How does a small helical protein grip a surface made of strands and loops, where exposed hydrophobic side chains lie among many acidic ones? Covering the former releases water, but burying the latter is costly unless they find new partners. This is the problem posed by a lipoyl-binding domain-containing protein from Vagococcus. All structures and binding effects here are computed predictions, not experimental findings.

Target sequence: MKKLVGKYFWIKQEDEGYRIGLTNRGQDDLGTISFLSLPRVGEELEVNESFADVESDKTVTELLTPLAGTVAAINEEALDDPTVANAKNEDFAWLMVLNGVDKKDFEAL

Starting minibinder, 87 residues: SLERQLAELQRQLAEERMDPELEAEIAELMEEAEAAFDLAQANGGDPELMRRYRALHARVPNRQLQSQRRRRRFRRNIARVRAALAQ

In silico complex, binder last:
């Protein structure tokens, strides 16, 4: 079950942590993505810290994390092919998985 | 705390190793690319400026660009935390 958070994100609680990706609406607001920079696995993030840069046909902007945690995984396919982040199936447009997330922080979103 | 956050960001920036001369060269190219992009958007998506943006972007292998962007992001986050601490 996905929780919709902020302007761009869905978040899904998984056995291994919290997966964060782009909703189709977030994709439409961002535009056709030509470059995506993601964190390195192991980075520690605080709430509202910038974790990604997006360059598109509409904008150059940064994405701020809605949850604090440690980066457990990133979507490496999206680094090589940024159009993955525009996928119609939102499950393919995931960006990162966080672990060490306080479940209460997720529930408060 | 903000102080702990700042220290962690500084440690992560230091761990993101990149040859300083290479980083400076990439940064200059990417500033040119971003300026071309911004100017294109200000001018209705001028296709020549968009081609320049894409051409500059393509001159850097992706792994090096990712590293350069992570370093820039760490510096932005550091600046924001320092500003918050100064309040």
């Amino acid at each position: 079950m996905k929780k919709l958070v902020g302007k761009y994100f869905w978040i899904k609680q998984e056995d291994e942590g919290y997966r964060i990706g782009l909703t189709n609406r977030g994709q439409d607001d961002l535009g056709t993505i030509s470059f995506l920079s993601l964190p390195r696995v192991g980075e520690e993030l605080e709430v509202n810290e910038s974790f990604a840069d997006v360059e598109s046909d509409k904008t150059v902007t940064e994405l701020l994390t809605p949850l604090a945690g440690t980066v457990a995984a990133i979507n490496e396919e999206a680094l090589d092919d940024p159009t993955v982040a525009n996928a119609k199936n939102e499950d393919f447009a995931w960006l990162m998985v966080l672990n060490g997330v306080d479940k209460k922080d997720f529930e408060a979103l | 705390s903000l102080e702990r956050q700042l220290a962690e960001l500084q440690r992560q920036l230091a761990e993101e190793r990149m040859d300083p001369e290479l980083e400076a060269e990439i940064a200059e190219l990417m500033e040119e690319a971003e300026a071309a992009f911004d100017l294109a958007q200000a001018n209705g998506g001028d296709p020549e400026l968009m081609r320049r943006y894409r051409a500059l972007h393509a001159r850097v292998p992706n792994r090096q660009l990712q590293s350069q962007r992570r370093r820039r992001r760490f510096r932005r986050n550091i600046a924001r935390v320092r500003a918050a601490l100064a309040q």

Each design mutates the working design, the best binder so far, and is compared with it.

## Design 1

Does F37Y/R76K cost any predicted binding? Yes, binding drops, and the start remains the working design. In helix 2, binder F37 rests against target T59 and V60, while tyrosine keeps only V60. In helix 4, binder R76 hydrogen-bonds to target S50 and forms salt bridges with D53 and E62, while lysine keeps only E62. Either loss could matter.

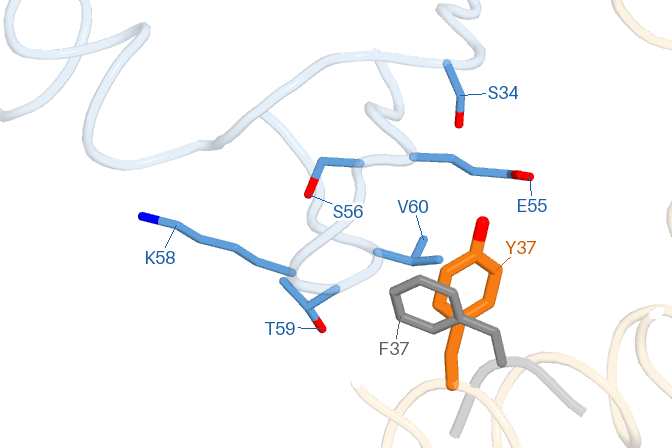
F37Y near target T59 and V60, with the old side chain gray, the new one orange and target residues blue. Throughout, dashed lines are the polar contacts of just the one model drawn; the description keeps to bonds found in a majority of the models.

## Design 2

With E8H/R76E, would the modelled complex be more or less stable? Much less stable. Histidine in helix 1 removes a negative charge beside target E44, but glutamate at binder position 76 gives up arginine's bonds and faces the like-charged target E62. That reversal probably outweighs any relief.

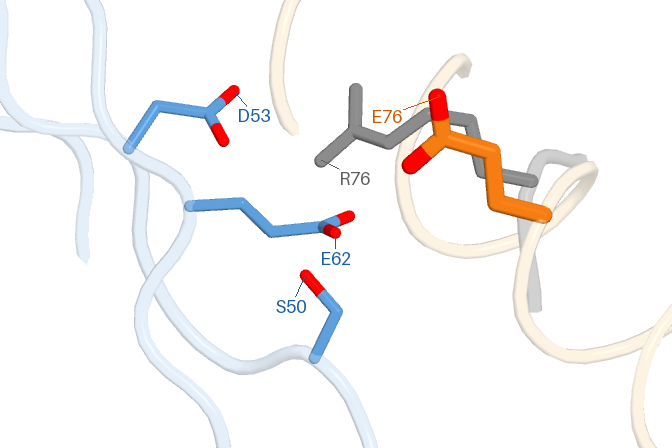
R76E beside target S50, D53 and E62.

## Design 3

True or false: R69N/N77H weakens predicted binding? True, and greatly. In the working design's helix 4, R69 lies against target F35 and S37 and pairs with E55, while binder N77 hydrogen-bonds to the backbone of target S50. The variant cannot be placed reliably, and neither mutation can be blamed alone.

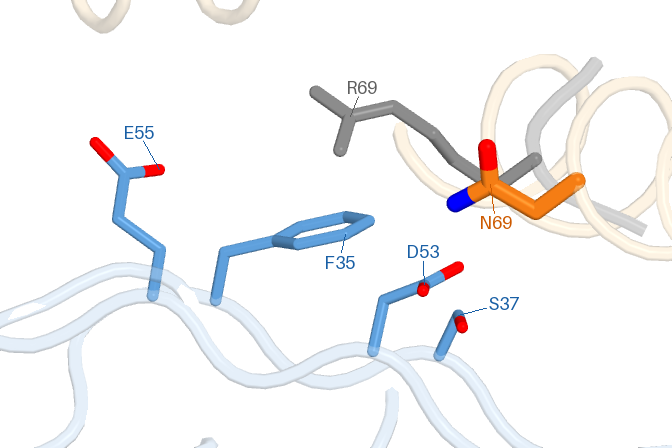
R69N with target F35, S37, D53 and E55.

## Design 4

For predicted binding, is Q5Y/E16K an upgrade or a downgrade? A steep downgrade. Binder Q5, in helix 1, touches target E46, and binder E16, in a loop, forms a salt bridge with target R40. Lysine might repel that arginine, but the variant's placement is too uncertain to tell.

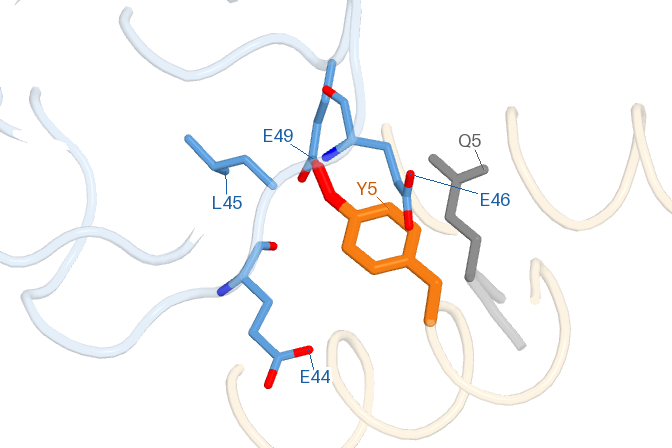
Q5Y near target E44, E46 and E49.

## Design 5

Any computed binding penalty from Y53R/R76Y? Yes, a heavy one. In helix 3, arginine turns binder Y53's hydrogen bond with target E55 into a salt bridge. Binder Y76 still touches target S50 and E62, but the salt bridges at that position vanish, as does binder R80's with E62. The new pairing seems too little compensation.

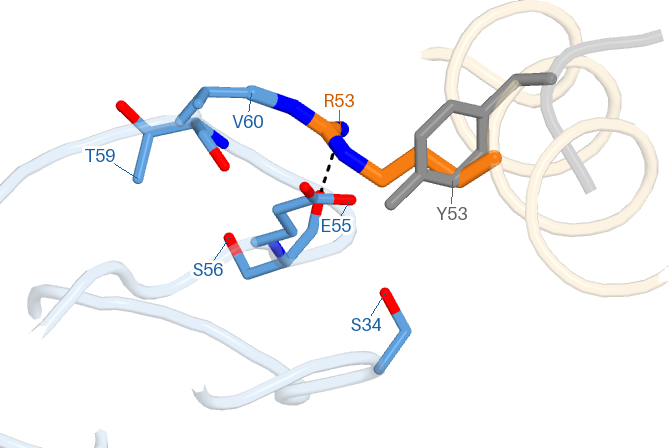
Y53R near target E55 and V60.

## Design 6

Is predicted binding worse or better with E16Q/N62M? Far worse. Glutamine removes the charge that pairs the binder's loop with target R40, while binder N62, in helix 4, only grazes target F35, L79 and D80. No dependable arrangement emerges for the variant. As in design 4, losing E16 is a suspect, though not an isolated one.

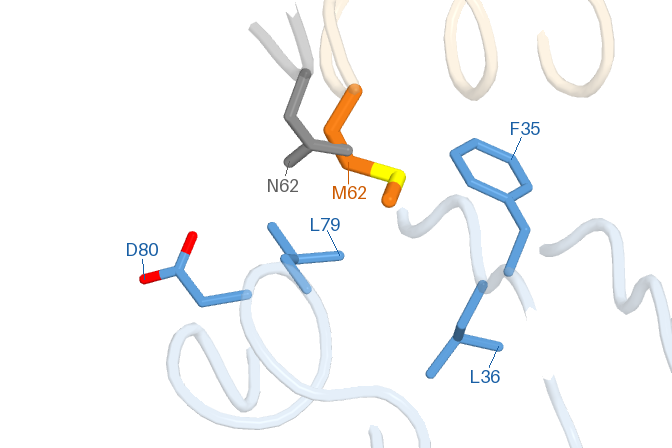
N62M overlaid on the working design's pose, near target F35, L79 and D80.

## Design 7

Does R76K alone cost anything in modelled binding? Yes, binding weakens. Lysine hardly reaches target E62 and loses S50 and D53, although binder R72 picks up D53. Positive charge is apparently not enough: arginine's longer reach and broad guanidinium group may be what ties these residues together.

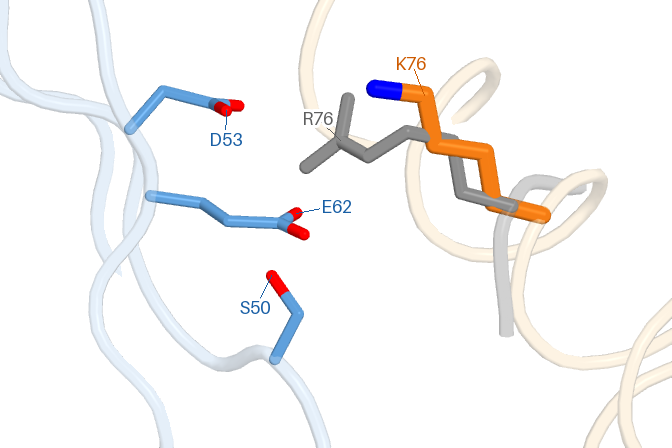
R76K beside target S50, D53 and E62.

## Design 8

If F37L went into the binder, would the predicted complex be more or less stable? Far less stable. Leucine keeps target V60 but loses T59, and binder H57, Q66 and R73 also shed contacts. The larger, flat ring may help seat the whole binder.

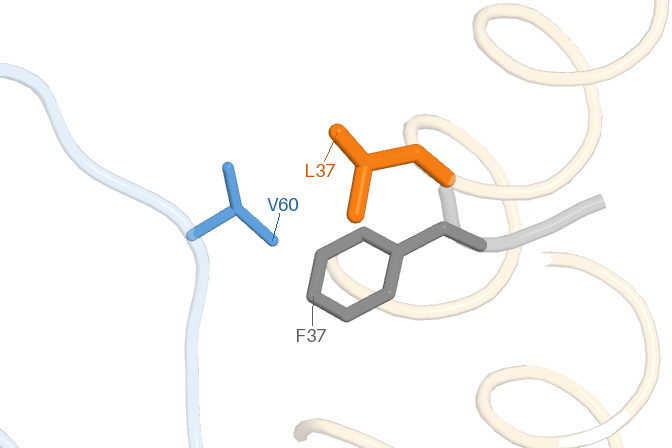
F37L beside target V60, with the old binder overlaid on the new pose.

## Design 9

True or false: R73H is expected to make a weaker binder? True, by a wide margin. From helix 4, binder R73 nestles against target P39, S50 and F51, pairs with E43 and hydrogen-bonds to the S50 backbone. Shorter, mostly neutral histidine probably cannot do all this, though the variant has no trustworthy placement to inspect.

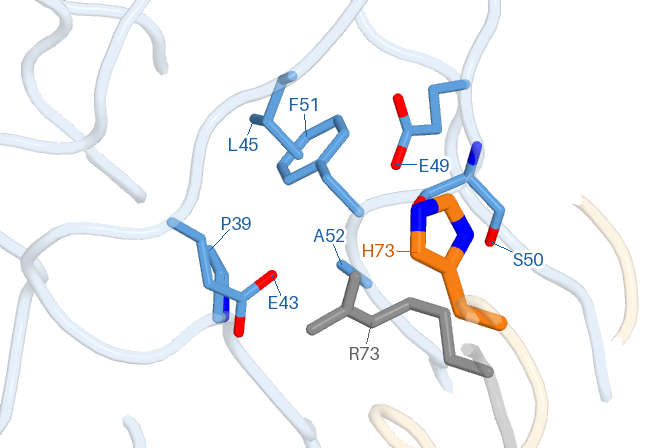
R73H overlaid on the working design's pose, among target P39, E43, S50 and F51.

## Design 10

Is E8R/E34Y an upgrade or a downgrade for computed binding? An upgrade, and it becomes the working design. Binder E8 sat beside the like-charged target E44; arginine hydrogen-bonds to that residue's backbone and pairs with target E49. In helix 2, binder E34 had no steady contact, whereas tyrosine leans on target E55 and V60 and hydrogen-bonds to E55. Both mutations remove negative charge facing an acidic surface, and either could supply the gain.

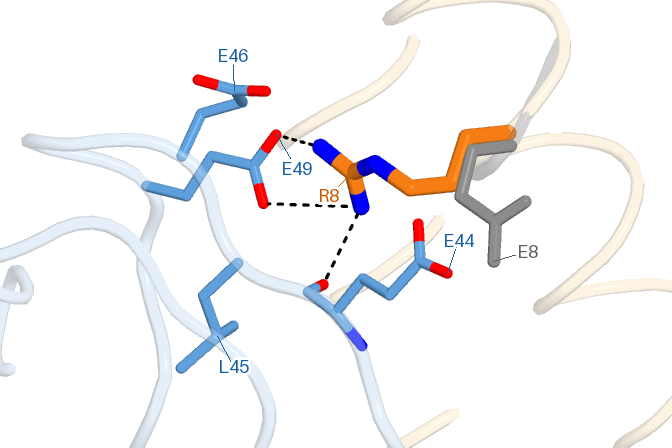
E8R near target E44, E46 and E49.

## Design 11

Any predicted penalty from Y53H? None to speak of, and no bonus either, so Y53 stays. Histidine loses the hydrogen bond to target E55 and only brushes it. That bond may be dispensable because other binder residues, including Y34, also engage E55.

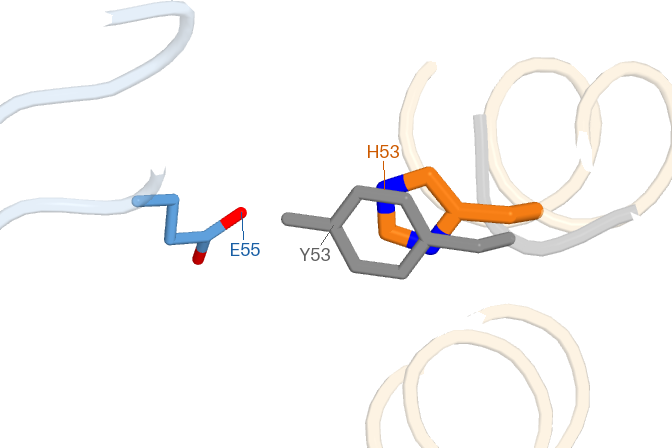
Y53H beside target E55.

## Design 12

Is modelled binding worse or better with F37H/R73Y? Much worse. The binder trades its hydrophobic ring near target V60 for a polar one and gives up the arginine paired with target E43. The new contacts are too uncertain to read, but designs 8 and 9 suggest either position could be responsible.

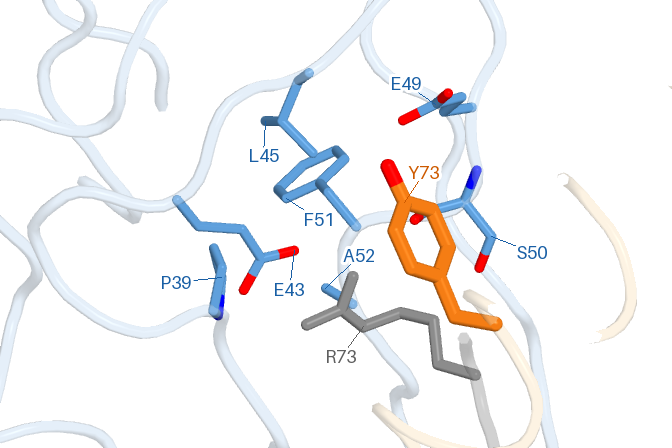
R73Y overlaid on the working design's pose, among target E43, S50 and F51.

## Design 13

Does Y34L cost any predicted binding? Yes, so Y34 stays. Leucine cannot hydrogen-bond to target E55 and only skims it and V60. This suggests that tyrosine's ring and hydroxyl offer more than the mere removal of the original glutamate.

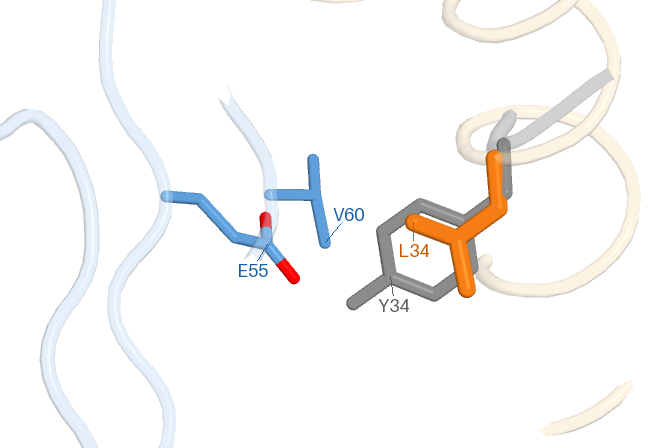
Y34L beside target E55 and V60.

## Design 14

Would Q41M/Q68Y make the computed complex more or less stable? More stable, and both mutations join the working design. Binder Q41, in helix 2, had only glancing contact with target D57 and K58; methionine settles against K58, plausibly along its hydrocarbon stem. Binder position 68, in helix 4, has no steady contact before or after, so any contribution from it is unexplained.

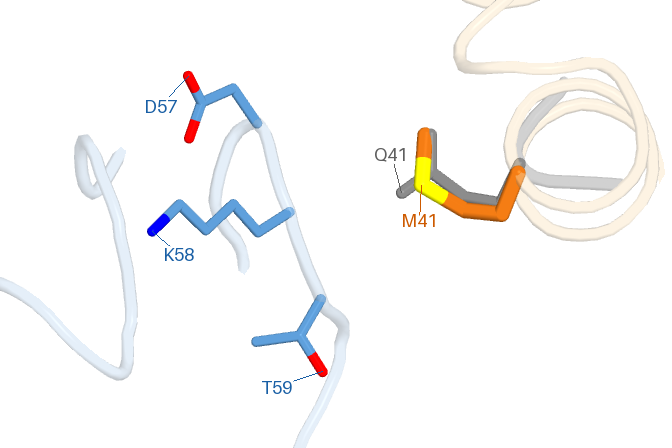
Q41M near target D57, K58 and T59.

## Design 15

True or false: S67Q/F74L weakens predicted binding? False; it barely shifts, and neither helix 4 mutation is kept. Binder position 67 makes no lasting contact either way. Leucine mostly withdraws from target E43, which binder F74 leaned on. Binder R73 swaps its E43 salt bridge for hydrogen bonds to target S37 and the L38 backbone, perhaps offsetting the losses.

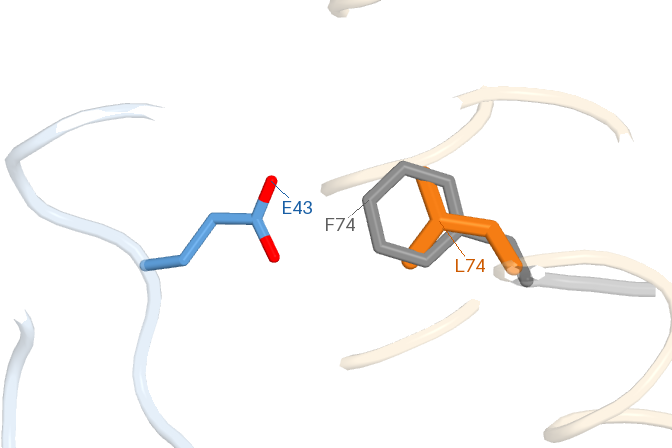
F74L beside target E43.

## Design 16

For modelled binding, is R69V an upgrade or a downgrade? An upgrade, and it is carried forward. Binder R69, by now touching target F35 and salt-bridged to D53 and E55, gives way to a valine that fits against target F35, S37 and D53. Elsewhere, binder R8 gains a salt bridge with target E44, and binder F37 reaches target K58. A compact hydrophobic group may suit the spot beside F35 better than a charge that must shed water.

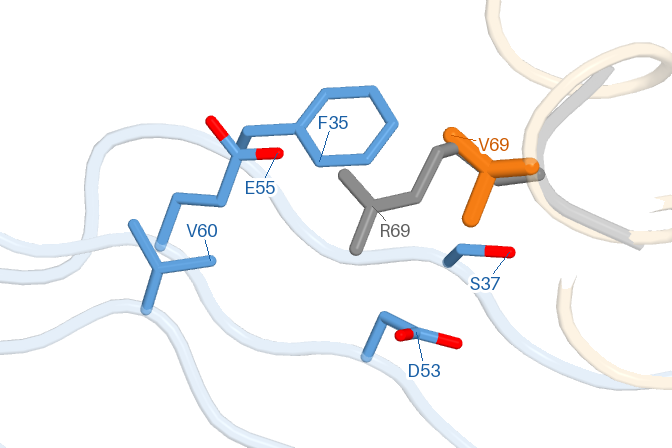
R69V among target F35, S37, D53 and E55.

## What this target wants

The best of the series is design 16, which carries E8R/E34Y/Q41M/Q68Y/R69V. It is predicted to bind far better than the start, with a confidently modelled interface.

Final sequence: SLERQLARLQRQLAEERMDPELEAEIAELMEEAYAAFDLAMANGGDPELMRRYRALHARVPNRQLQSYVRRRRFRRNIARVRAALAQ

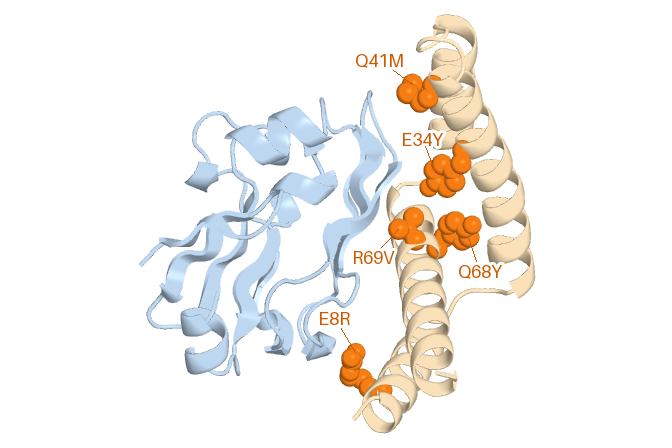
The final complex, with the target pale blue, the binder pale orange and side chains that differ from the start as orange spheres.

The predictions favor arginines that combine charge pairing with hydrogen bonds. Binder R73 reaches the target backbone around F51, and binder R76 spans target S50, D53 and E62. Binder R8 meets target E44 and E49, although its effect is never isolated.

They also favor aromatic and hydrophobic side chains over the target's strands and adjoining loop: binder Y34 against target E55 and V60, binder F37 against target T59 and V60, and binder V69 beside target F35. Binder M41 against target K58, and binder E16 opposite target R40, have support only from paired mutations. Binder positions 53 and 74 look more forgiving.

The models argue against replacing R73 or R76, even with lysine at 76, against swapping the rings at 34 and 37 for leucine, and probably against setting acids beside the target's acids. Yet positive charge does not pay everywhere: at binder position 69, they prefer a snug valine to a salt-bridged arginine.